Target, an HPr family phosphocarrier protein from Bacillus: MKVIQSKTLTYKEPINLEKINEFFNKIKSYQFNLFLSKQGLLTNGKTLASLVSFFLILKQGDSFMLILEGKDANQALESFLDFF

Starting antibody Fv: VH: QVKLVESGGGVVQPGRSLRLSCEASGFTFGNYVLHWVRQAPGKGLEWVAVIFQIGDLKYYADSVKGRFTISRDNSKNTVFMQMDSLRAEDTAVYYCHRFLFENNLALDYWGQGTLVTVSS VL: DIQMTQSPSTLSASVGDRVTITCRASQFIDHNLAWYQQKPGKAPKLLIYKASTLQSGVPSRFSGSGSETHFTLTISSLQPDDVATYYCQEYDSFFGTFGQGTKVEIK

Co-folded model of the target and the binder:
């Protein structure tokens, strides 16, 4: 059964490349799709390049949505929130 | 300027079908999640369906699941909703929407909607 | 699923009155709440987002406050143009649940 879990976050502290890489590697350990959205513009988190591109355009104080879709989404959301 | 124009509504009998269209302009359509939201006469707003940017993921409200199908054609900047087995409770104005959750860019993301009336 | 409960369902007030509408969320949604105004036959119009940030072009008599689960929309001095139905919407989750609406009338 596929599930969507999501949370709208404030980009308080810029995430550096090391943290983005940790974020990416954590995604790979689960069986779900991860998306990041700003103002409805959706970025797929399946590649490191797409994650780097997303975080490069965010400014401190911007809102964005973290979206987990599929198996494991329920168990995983809170642990991804820790990156922010 | 972001513009969303819904069409395809009409009056139909229960059990019949309708196909709604929503043409979009003023933004890079293929990069956005699109929603359908409806409002029954004198009632509040109800989310109906969502489609992700390439059409690979679709989700529906329980009240329409199995009867409605959302789709999109990014080459035409258009999102569709095929509505089968229509019921009286599907009577509503249907809006397509690109939700915006931040800052001062949001005002024009609602169209005028298209009215669907299902009556015996 | 997040449930949004508005109160009151209908509100009658005189021109110049201070009007307050409340919206409660069934779970914590931080400040991820928007308020809309809808007049008959028209699409909703965004008034406030992030609980308290006024959308461009919206009169300053409108204000929003609250966080977590309890939110208010206030009209400091009701005007005839403010007769409408008002909706809250959470956008903490992907589906963006609306409140059931509050109809504001002039008595």
């Amino acid at each position: 059964m596929k599930v969507i879990q999501s949370k709208t976050l404030t980009y308080k502290e810029p995430i550096n490349l090391e943290k983005i890489n940790e974020f990416f590697n954590k995604i790979k350990s689960y069986q779900f799709n991860l998306f990041l959205s700003k103002q409805g513009l959706l970025t797929n988190g399946k590649t490191l390049a797409s994650l780097v591109s997303f975080f490069l355009i965010l400014k401190q104080g911007d809102s964005f949505m973290l979206i987990l879709e599929g198996k494991d989404a329920n168990q995983a959301l809170e642990s991804f929130l820790d990156f922010f | 300027q972001v513009k969303l124009v819904e069409s395809g509504g009409g009056v139909v009998q229960p059990g019949r079908s309708l196909r709604l269209s929503c043409e979009a302009s003023g933004f890079t359509f293929g990069n956005y999640v699109l929603h359908w939201v409806r409002q029954a006469p004198g009632k509040g707003l109800e989310w109906v369906a969502v489609i992700f940017q390439i059409g690979d993921l679709k989700y529906y409200a329980d009240s329409v699941k199995g009867r409605f199908t959302i789709s999109r054609d990014n080459s035409k900047n258009t999102v569709f909703m095929q509505m089968d087995s229509l019921r009286a409770e599907d009577t509503a104005v249907y809006y397509c929407h690109r939700f915006l959750f931040e800052n001062n860019l949001a005002l024009d993301y609602w169209g005028q909607g298209t009215l669907v009336t299902v009556s015996s | 699923d997040i449930q949004m409960t508005q109160s009151p369902s209908t509100l009658s007030a005189s021109v110049g009155d201070r009007v307050t509408i409340t919206c409660r969320a069934s779970q914590f949604i931080d400040h991820n709440l928007a308020w809309y105004q809808q007049k008959p036959g028209k699409a909703p119009k965004l008034l406030i987002y992030k609980a308290s940030t006024l959308q461009s072009g919206v009169p300053s008599r409108f204000s929003g406050s609250g966080s977590e689960t309890h939110f208010t929309l206030t009209i400091s001095s009701l005007q005839p143009d403010d007769v409408a139905t008002y909706y809250c919407q959470e956008y903490d989750s992907f589906f963006g649940t609306f409140g059931q609406g509050t109809k504001v009338e002039i008595k």

The site lies mostly on the target's strands. It offers hydrophobic side chains (I4, F35, L42, M65, I67), charged ones (K7, K38, E69), exposed backbone at S6 and T8, and a loop at Q39 and G40. Antibody residues carry H: for heavy or L: for light and are numbered sequentially along each chain; unprefixed residues are the target's.

Every structure here, and every gain, loss or lack of change, is a computational estimate rather than a measurement. Each mutant is made from and compared with the incumbent, the best design so far, which is initially the starting antibody.

## Mutant 1: prolines in CDR-H3

H:L100P replaces a leucine resting on Q39, and H:E102P a glutamate that forms a salt bridge with K38 and touches Q39 and S63. The modelled interaction gets weaker. No reliable pose emerges, but lost charge and a constrained loop backbone are plausible causes.

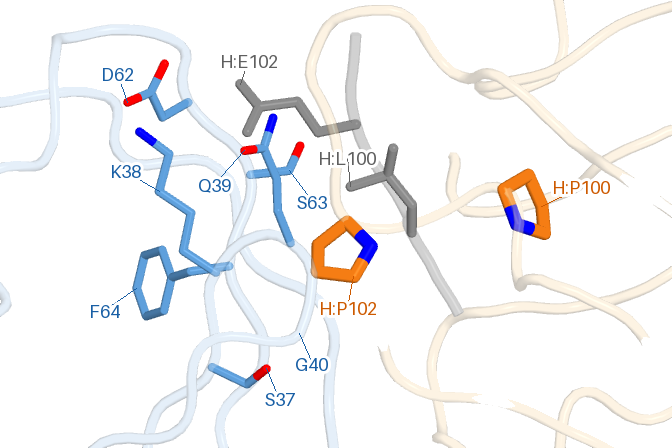
H:L100P and H:E102P near K38, Q39 and S63, with old side chains gray, new ones orange and target residues blue. Each close-up shows one of several predicted models, with close polar atoms joined by dashes; the discussion ignores those that don't recur across predictions.

## Mutant 2: three larger side chains

H:L100F alters the Q39 contact and L:F95Y a ring lying against I4. L:D92E lengthens an aspartate that pairs with K7 and hydrogen-bonds to T8, backbone to backbone. Predicted affinity decreases sharply. The complex cannot be modelled with confidence, so crowding by the larger residues is only a guess.

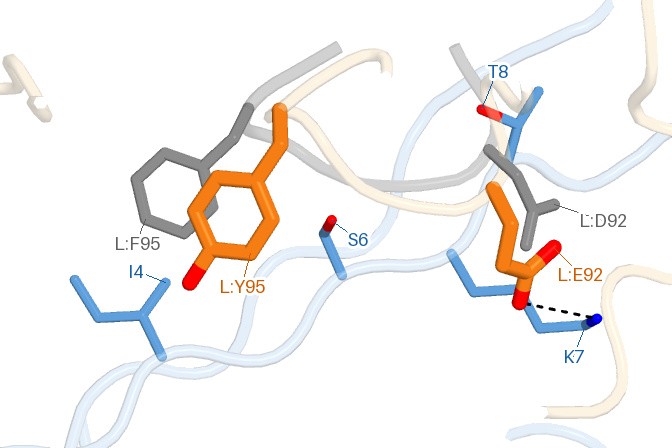
L:D92E and L:F95Y beside I4, S6, K7 and T8.

## Mutant 3: two smaller side chains

H:Y32S removes a ring packed against G40 and L41, while L:D92G removes the carboxylate facing K7. This mutant comes out far behind in the prediction. Its placement is uncertain; it probably sacrifices both packing and charge pairing, and glycine may loosen the backbone that meets T8.

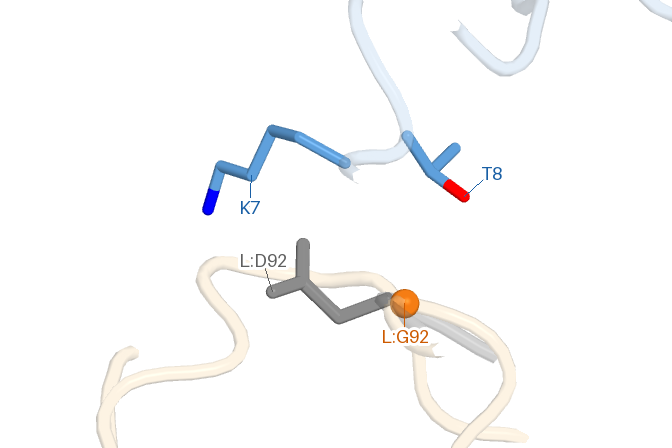
L:D92G near K7 and T8, overlaid on the earlier design's pose.

## Mutant 4: two heavy-chain leucines

H:L57Y changes a leucine touching F35 and E69, and H:L100S the one on Q39. The result is a poorer predicted binder, with no dependable pose. Tyrosine may fit awkwardly beside F35, or serine may cover too little of Q39.

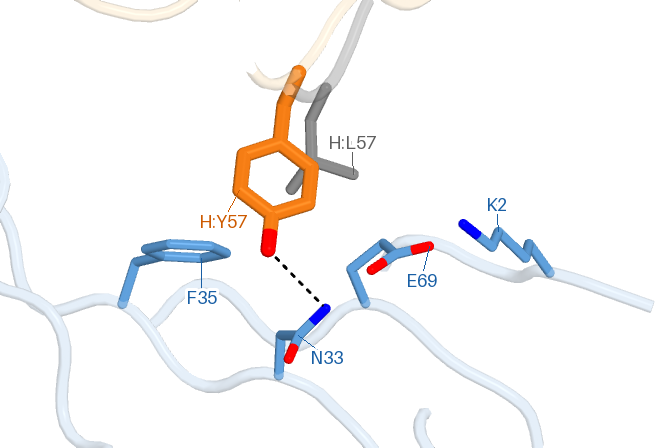
H:L57Y with F35 and E69 nearby.

## Mutant 5: a hydroxyl and a methyl

H:Y32F takes the hydroxyl off the ring at G40 and L41. L:S93T adds a methyl to a serine that grazes S6 and M65. Predicted affinity increases, and this mutant becomes the incumbent.

The new residues make only faint contacts, H:F32 with Q39 and L:T93 with S6, T8 and M65. Elsewhere, H:F52 trades F35 for I67, H:L57 trades E69 for L42, H:V33 reaches G40, and H:Q53 stops packing on L42. The benefit may come from this resettling of the heavy chain.

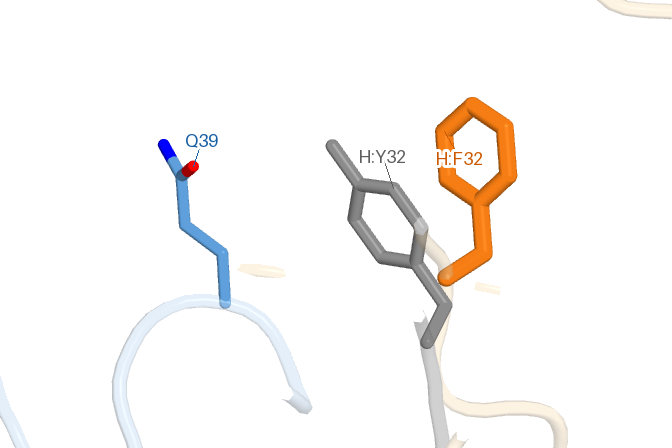
H:Y32F near Q39, with the old binder overlaid on the new pose.

## Mutant 6: CDR-H2 and CDR-L1

H:L57F enlarges the leucine now against F35 and L42. L:I29D puts a charge where isoleucine skims K7, and L:D30Q neutralizes a salt-bridge partner of that lysine. The modelled interaction gets much weaker. With no trustworthy pose, the lost ion pair, a disturbed CDR-L1 and the bulkier ring all remain suspects.

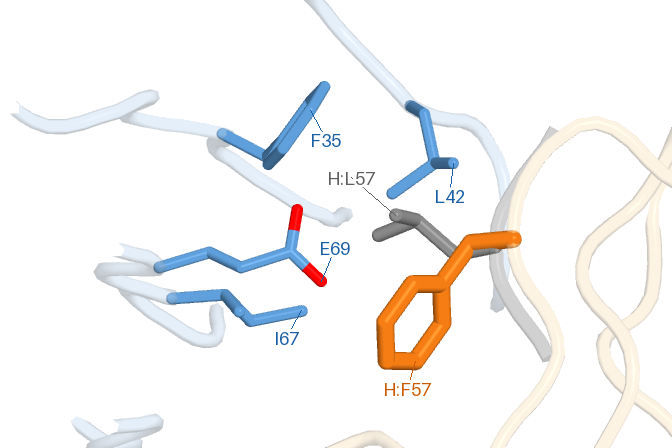
H:L57F among F35, L42, I67 and E69, overlaid on the earlier design's pose.

## Mutant 7: three heavy-chain positions

H:V33E replaces a valine against G40, and H:Q53N a glutamine whose backbone bonds to that glycine. H:E102D shortens the acid that pairs with K38, hydrogen-bonds to Q39 and sits near the like-charged D62. The combination comes out ahead in the prediction and is carried forward.

H:D102 keeps those relationships and also packs on S63 and bonds to its backbone. H:N53 lies against L42, while H:E33 only brushes G40. H:Y59 and L:F94 gain packing on I67, and L:K50 loses its bond to T10. The shorter acid plausibly fits better, though its contribution is not isolated.

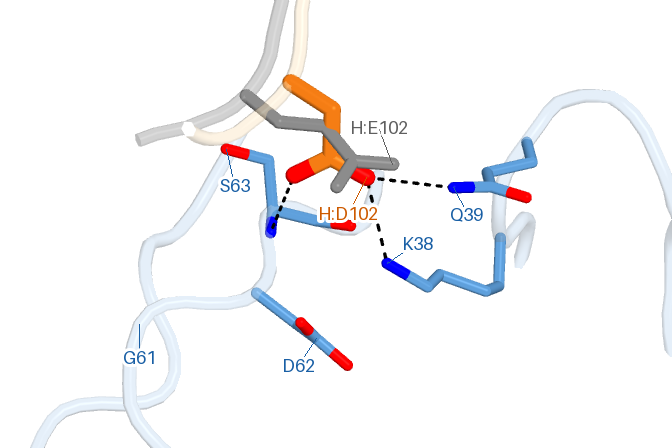
H:E102D beside K38, Q39, D62 and S63.

## Mutant 8: trimming CDR-H2

H:L57A cuts back the leucine on F35. H:Y59N replaces a tyrosine that covers I4 and I67 and hydrogen-bonds to E69. Together they are expected to reduce affinity greatly. No convincing complex results, probably because these small residues leave the hydrophobic face uncovered and asparagine is too short to reach E69.

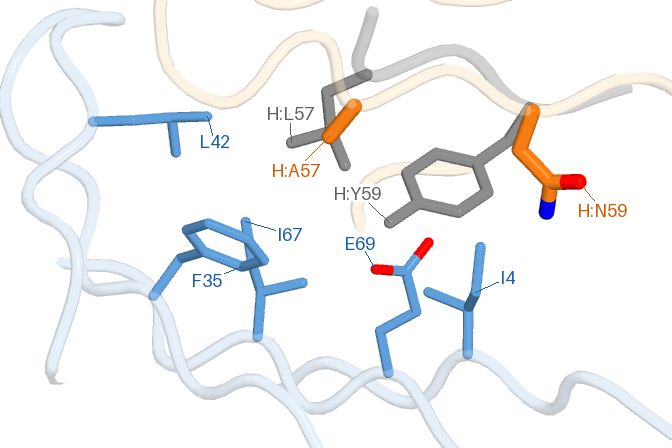
H:L57A and H:Y59N facing I4, F35, I67 and E69.

## Mutant 9: a serine and a proline

H:N53S shortens the residue on L42, and L:T93P replaces a threonine in slight contact with S6, T8 and M65. This is a much poorer predicted binder, and its pose is unresolved. Proline might distort the backbone between L:D92 and L:F94, which hydrogen-bond to the target strand.

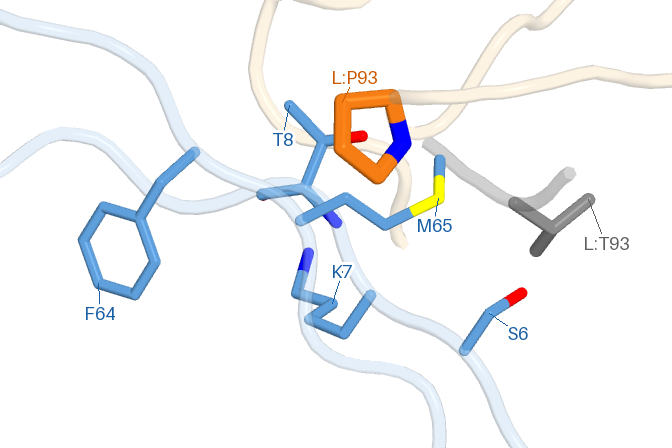
L:T93P near S6, T8 and M65, overlaid on the earlier design's pose.

## Mutant 10: three aliphatic replacements

H:R98V changes an arginine with no persistent target contact, and L:F28V a ring that just reaches K7. L:N32L replaces an asparagine that packs on T8 and bonds to its backbone. The mutant falls behind in the prediction.

The valines contact the target much as their predecessors did. L:L32 still touches T8, but its side chain cannot hydrogen-bond, and the salt bridge from L:D30 to K7 also disappears. These polar losses likely account for the decline.

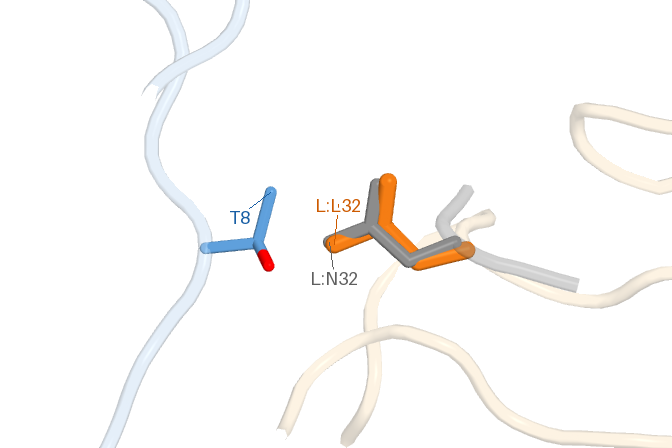
L:N32L against T8.

## Mutant 11: three phenylalanines

H:F32Y restores the original tyrosine at a position skimming G40. H:F52W enlarges a ring on L42 and I67. L:F94L replaces one that covers I4, S6, M65 and I67 and bonds through its backbone to S6. The modelled interaction gets stronger, making this the incumbent.

H:W52 keeps its packing and adds a hydrogen bond to S37, presumably through the indole NH, a plausible source of the gain. L:L94 gives up I4 but retains the rest, H:Y32 lightly touches Q39 and G40, and H:Y59 leaves I67.

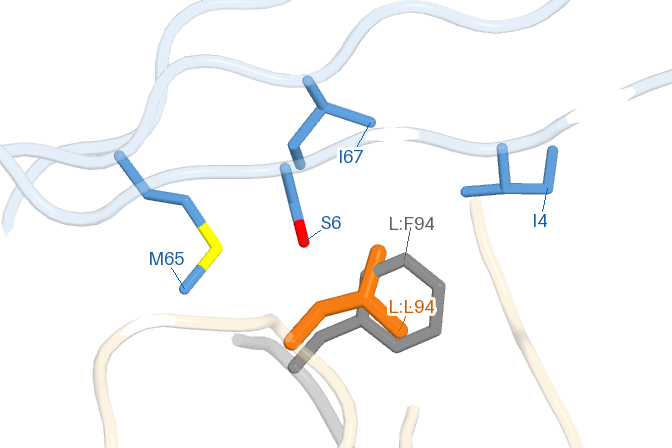
L:F94L among I4, S6, M65 and I67.

## Mutant 12: a serine and two bases

H:N31S changes a residue at the fringe of Q39, G40 and L41. H:L57R replaces the leucine on F35 and L42, and H:Y59K the tyrosine contacting I4 and E69. Predicted affinity drops steeply, and no firm pose is found. Although E69 is nearby, charged side chains probably suit this largely hydrophobic patch poorly.

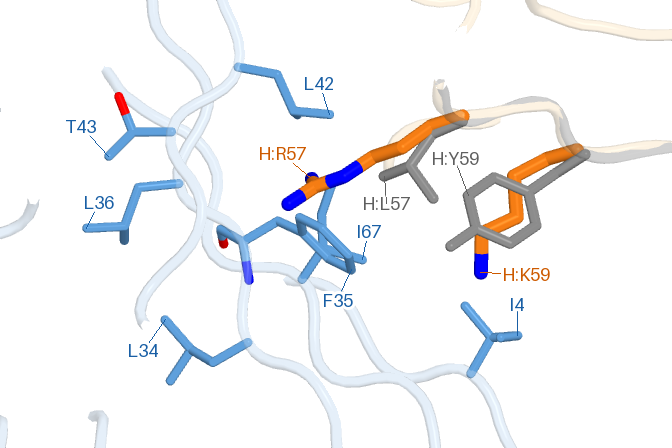
H:L57R and H:Y59K near I4, F35 and L42, overlaid on the earlier design's pose.

## Mutant 13: three acids

H:E33L replaces a glutamate grazing S37 and G40. H:D102T changes the partner of K38 and S63, and L:D92N the partner of K7 and T8. The prediction puts this mutant far behind, without a reliable structure. Asparagine keeps roughly the shape of aspartate, but neither it nor threonine can form a salt bridge, which likely matters.

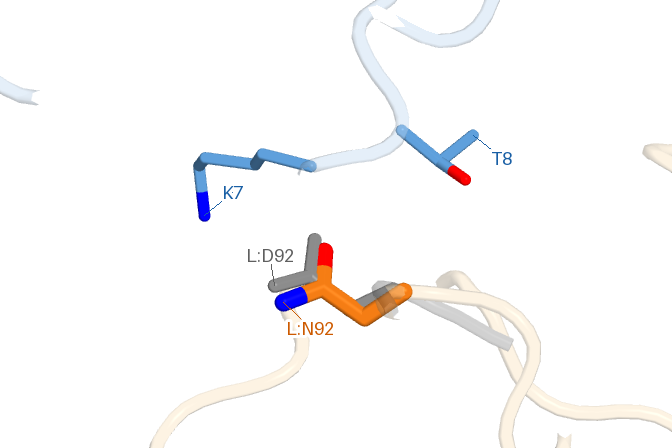
L:D92N beside K7 and T8.

## Mutant 14: the partners of K7

L:D30H and L:D92E replace the aspartates that pair with K7, the second of which also bonds to T8. The pair is expected to reduce affinity.

L:E92 preserves the aspartate's contacts, and H:N53 gains a bond to the G40 backbone, but L:H30 makes no lasting contact. The missing salt bridge is the likeliest cost. The retained contacts also suggest that L:D92E alone does not explain the large decline of mutant 2.

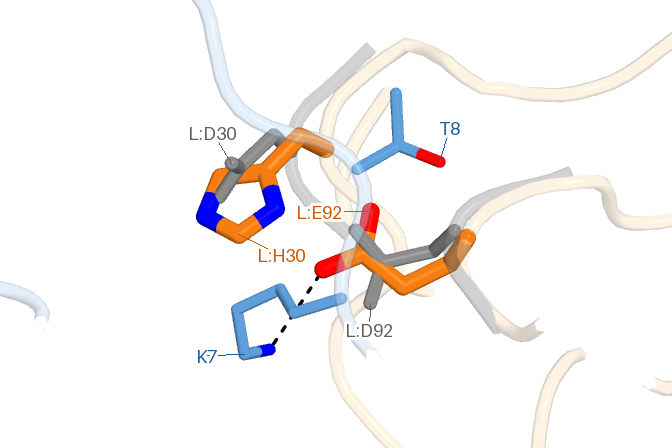
L:D30H and L:D92E near K7 and T8.

## Mutant 15: an amide and a leucine

H:D102N neutralizes the acid at K38 and S63, while L:D92L puts a hydrocarbon at K7 and T8. The modelled interaction becomes far weaker, and the pose is indeterminate. As in mutant 13, both lysines lose an acidic partner. Any relief of repulsion from D62 seems insufficient to compensate.

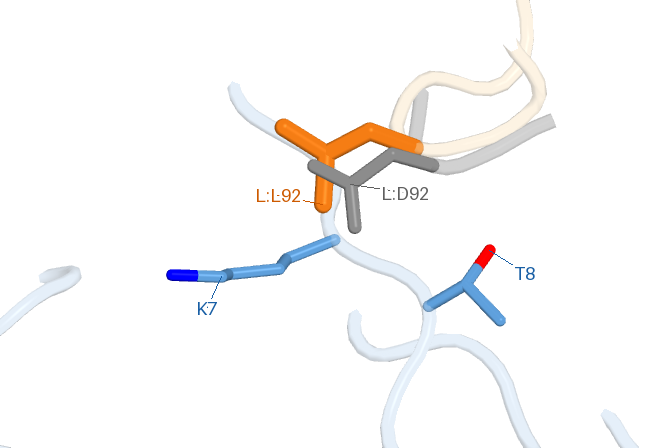
L:D92L next to K7 and T8.

## Mutant 16: a tyrosine and an aspartate

H:W52Y replaces the tryptophan that bonds to S37 and covers L42 and I67. L:I29D again changes the isoleucine at the edge of K7. Predicted affinity decreases.

H:Y52 keeps the packing but loses the S37 bond. L:D29 finds no stable partner, and the salt bridge from L:D30 to K7 is lost. Either loss could be responsible, and an extra acid near a lysine evidently need not pair with it.

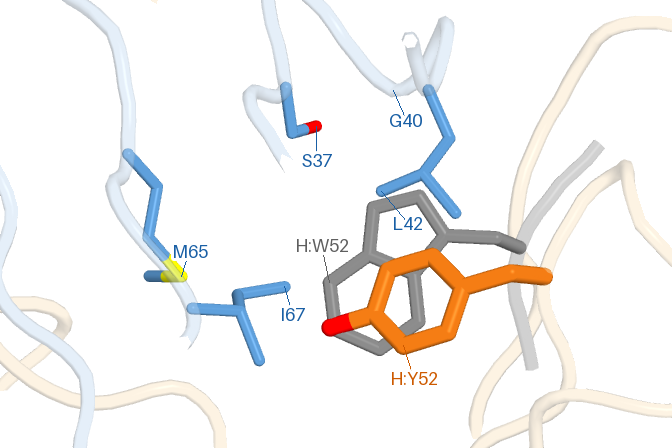
H:W52Y near S37, L42 and I67.

## Mutant 17: histidines and a threonine

H:D102H replaces the aspartate at K38 and S63, H:N103H an asparagine against G61, and L:D92T the aspartate at K7 and T8. The outcome is a far poorer predicted binder that cannot be placed confidently. Losing both carboxylates is again the probable cause, obscuring any effect at H:103.

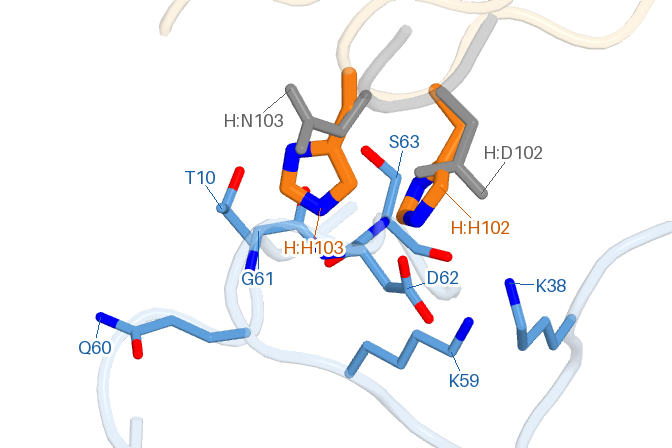
H:D102H and H:N103H near K38, G61, D62 and S63, overlaid on the earlier design's pose.

## Mutant 18: tyrosine, serine and arginine

H:N53Y enlarges a residue now only brushing G40, L41 and L42. H:D102S removes the charge facing K38, and L:D92R reverses the one facing K7. These replacements are expected to reduce affinity markedly. No credible pose is available, but beyond the lost salt bridges, arginine would probably repel K7.

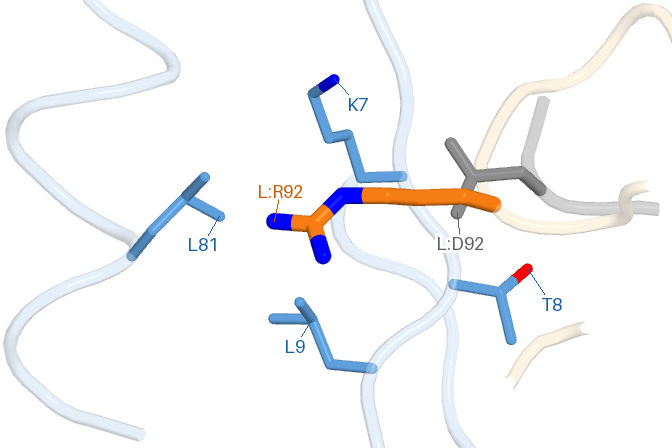
L:D92R near K7 and T8.

## What the predictions favor

The best design overall is mutant 11, a much better predicted binder than the start, with a confidently modelled interface. It carries H:V33E, H:F52W, H:Q53N, H:E102D, L:S93T and L:F94L.

Its sequence: VH: QVKLVESGGGVVQPGRSLRLSCEASGFTFGNYELHWVRQAPGKGLEWVAVIWNIGDLKYYADSVKGRFTISRDNSKNTVFMQMDSLRAEDTAVYYCHRFLFDNNLALDYWGQGTLVTVSS VL: DIQMTQSPSTLSASVGDRVTITCRASQFIDHNLAWYQQKPGKAPKLLIYKASTLQSGVPSRFSGSGSETHFTLTISSLQPDDVATYYCQEYDTLFGTFGQGTKVEIK

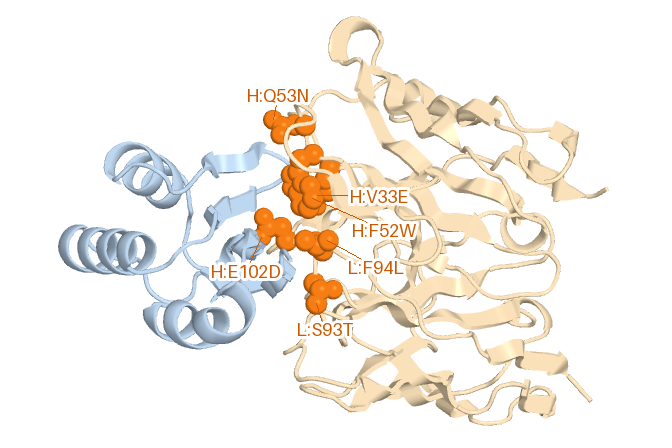
The whole final complex, with the target pale blue, the binder pale orange and side chains that differ from the start as orange spheres.

The predictions favor acids facing the target's lysines: aspartates at L:30 and L:92 for K7, and at H:102 for K38, where the short side chain also reaches the S63 backbone. They favor hydrogen bonds along the strand at S6 and T8, made by the L:N32 side chain and the backbones of L:Y91, L:D92 and L:L94.

On the hydrophobic face, the preferred residues are leucine at H:57 for F35 and L42, leucine at L:94 for M65 and I67, and aromatics that also hydrogen-bond. H:W52 covers L42 and I67 while bonding to S37, and H:Y59 covers I4 while bonding to E69. At the margin, H:L100 rests on Q39 and H:N103 on G61.

The changes to avoid are neutralizing or reversing the lysine-facing acids, putting prolines in the contacting loops, placing an acid at L:29, and making H:57 aromatic, tiny or charged. Every mutant combines replacements, so these preferences are inferred from patterns and remain untested one position at a time.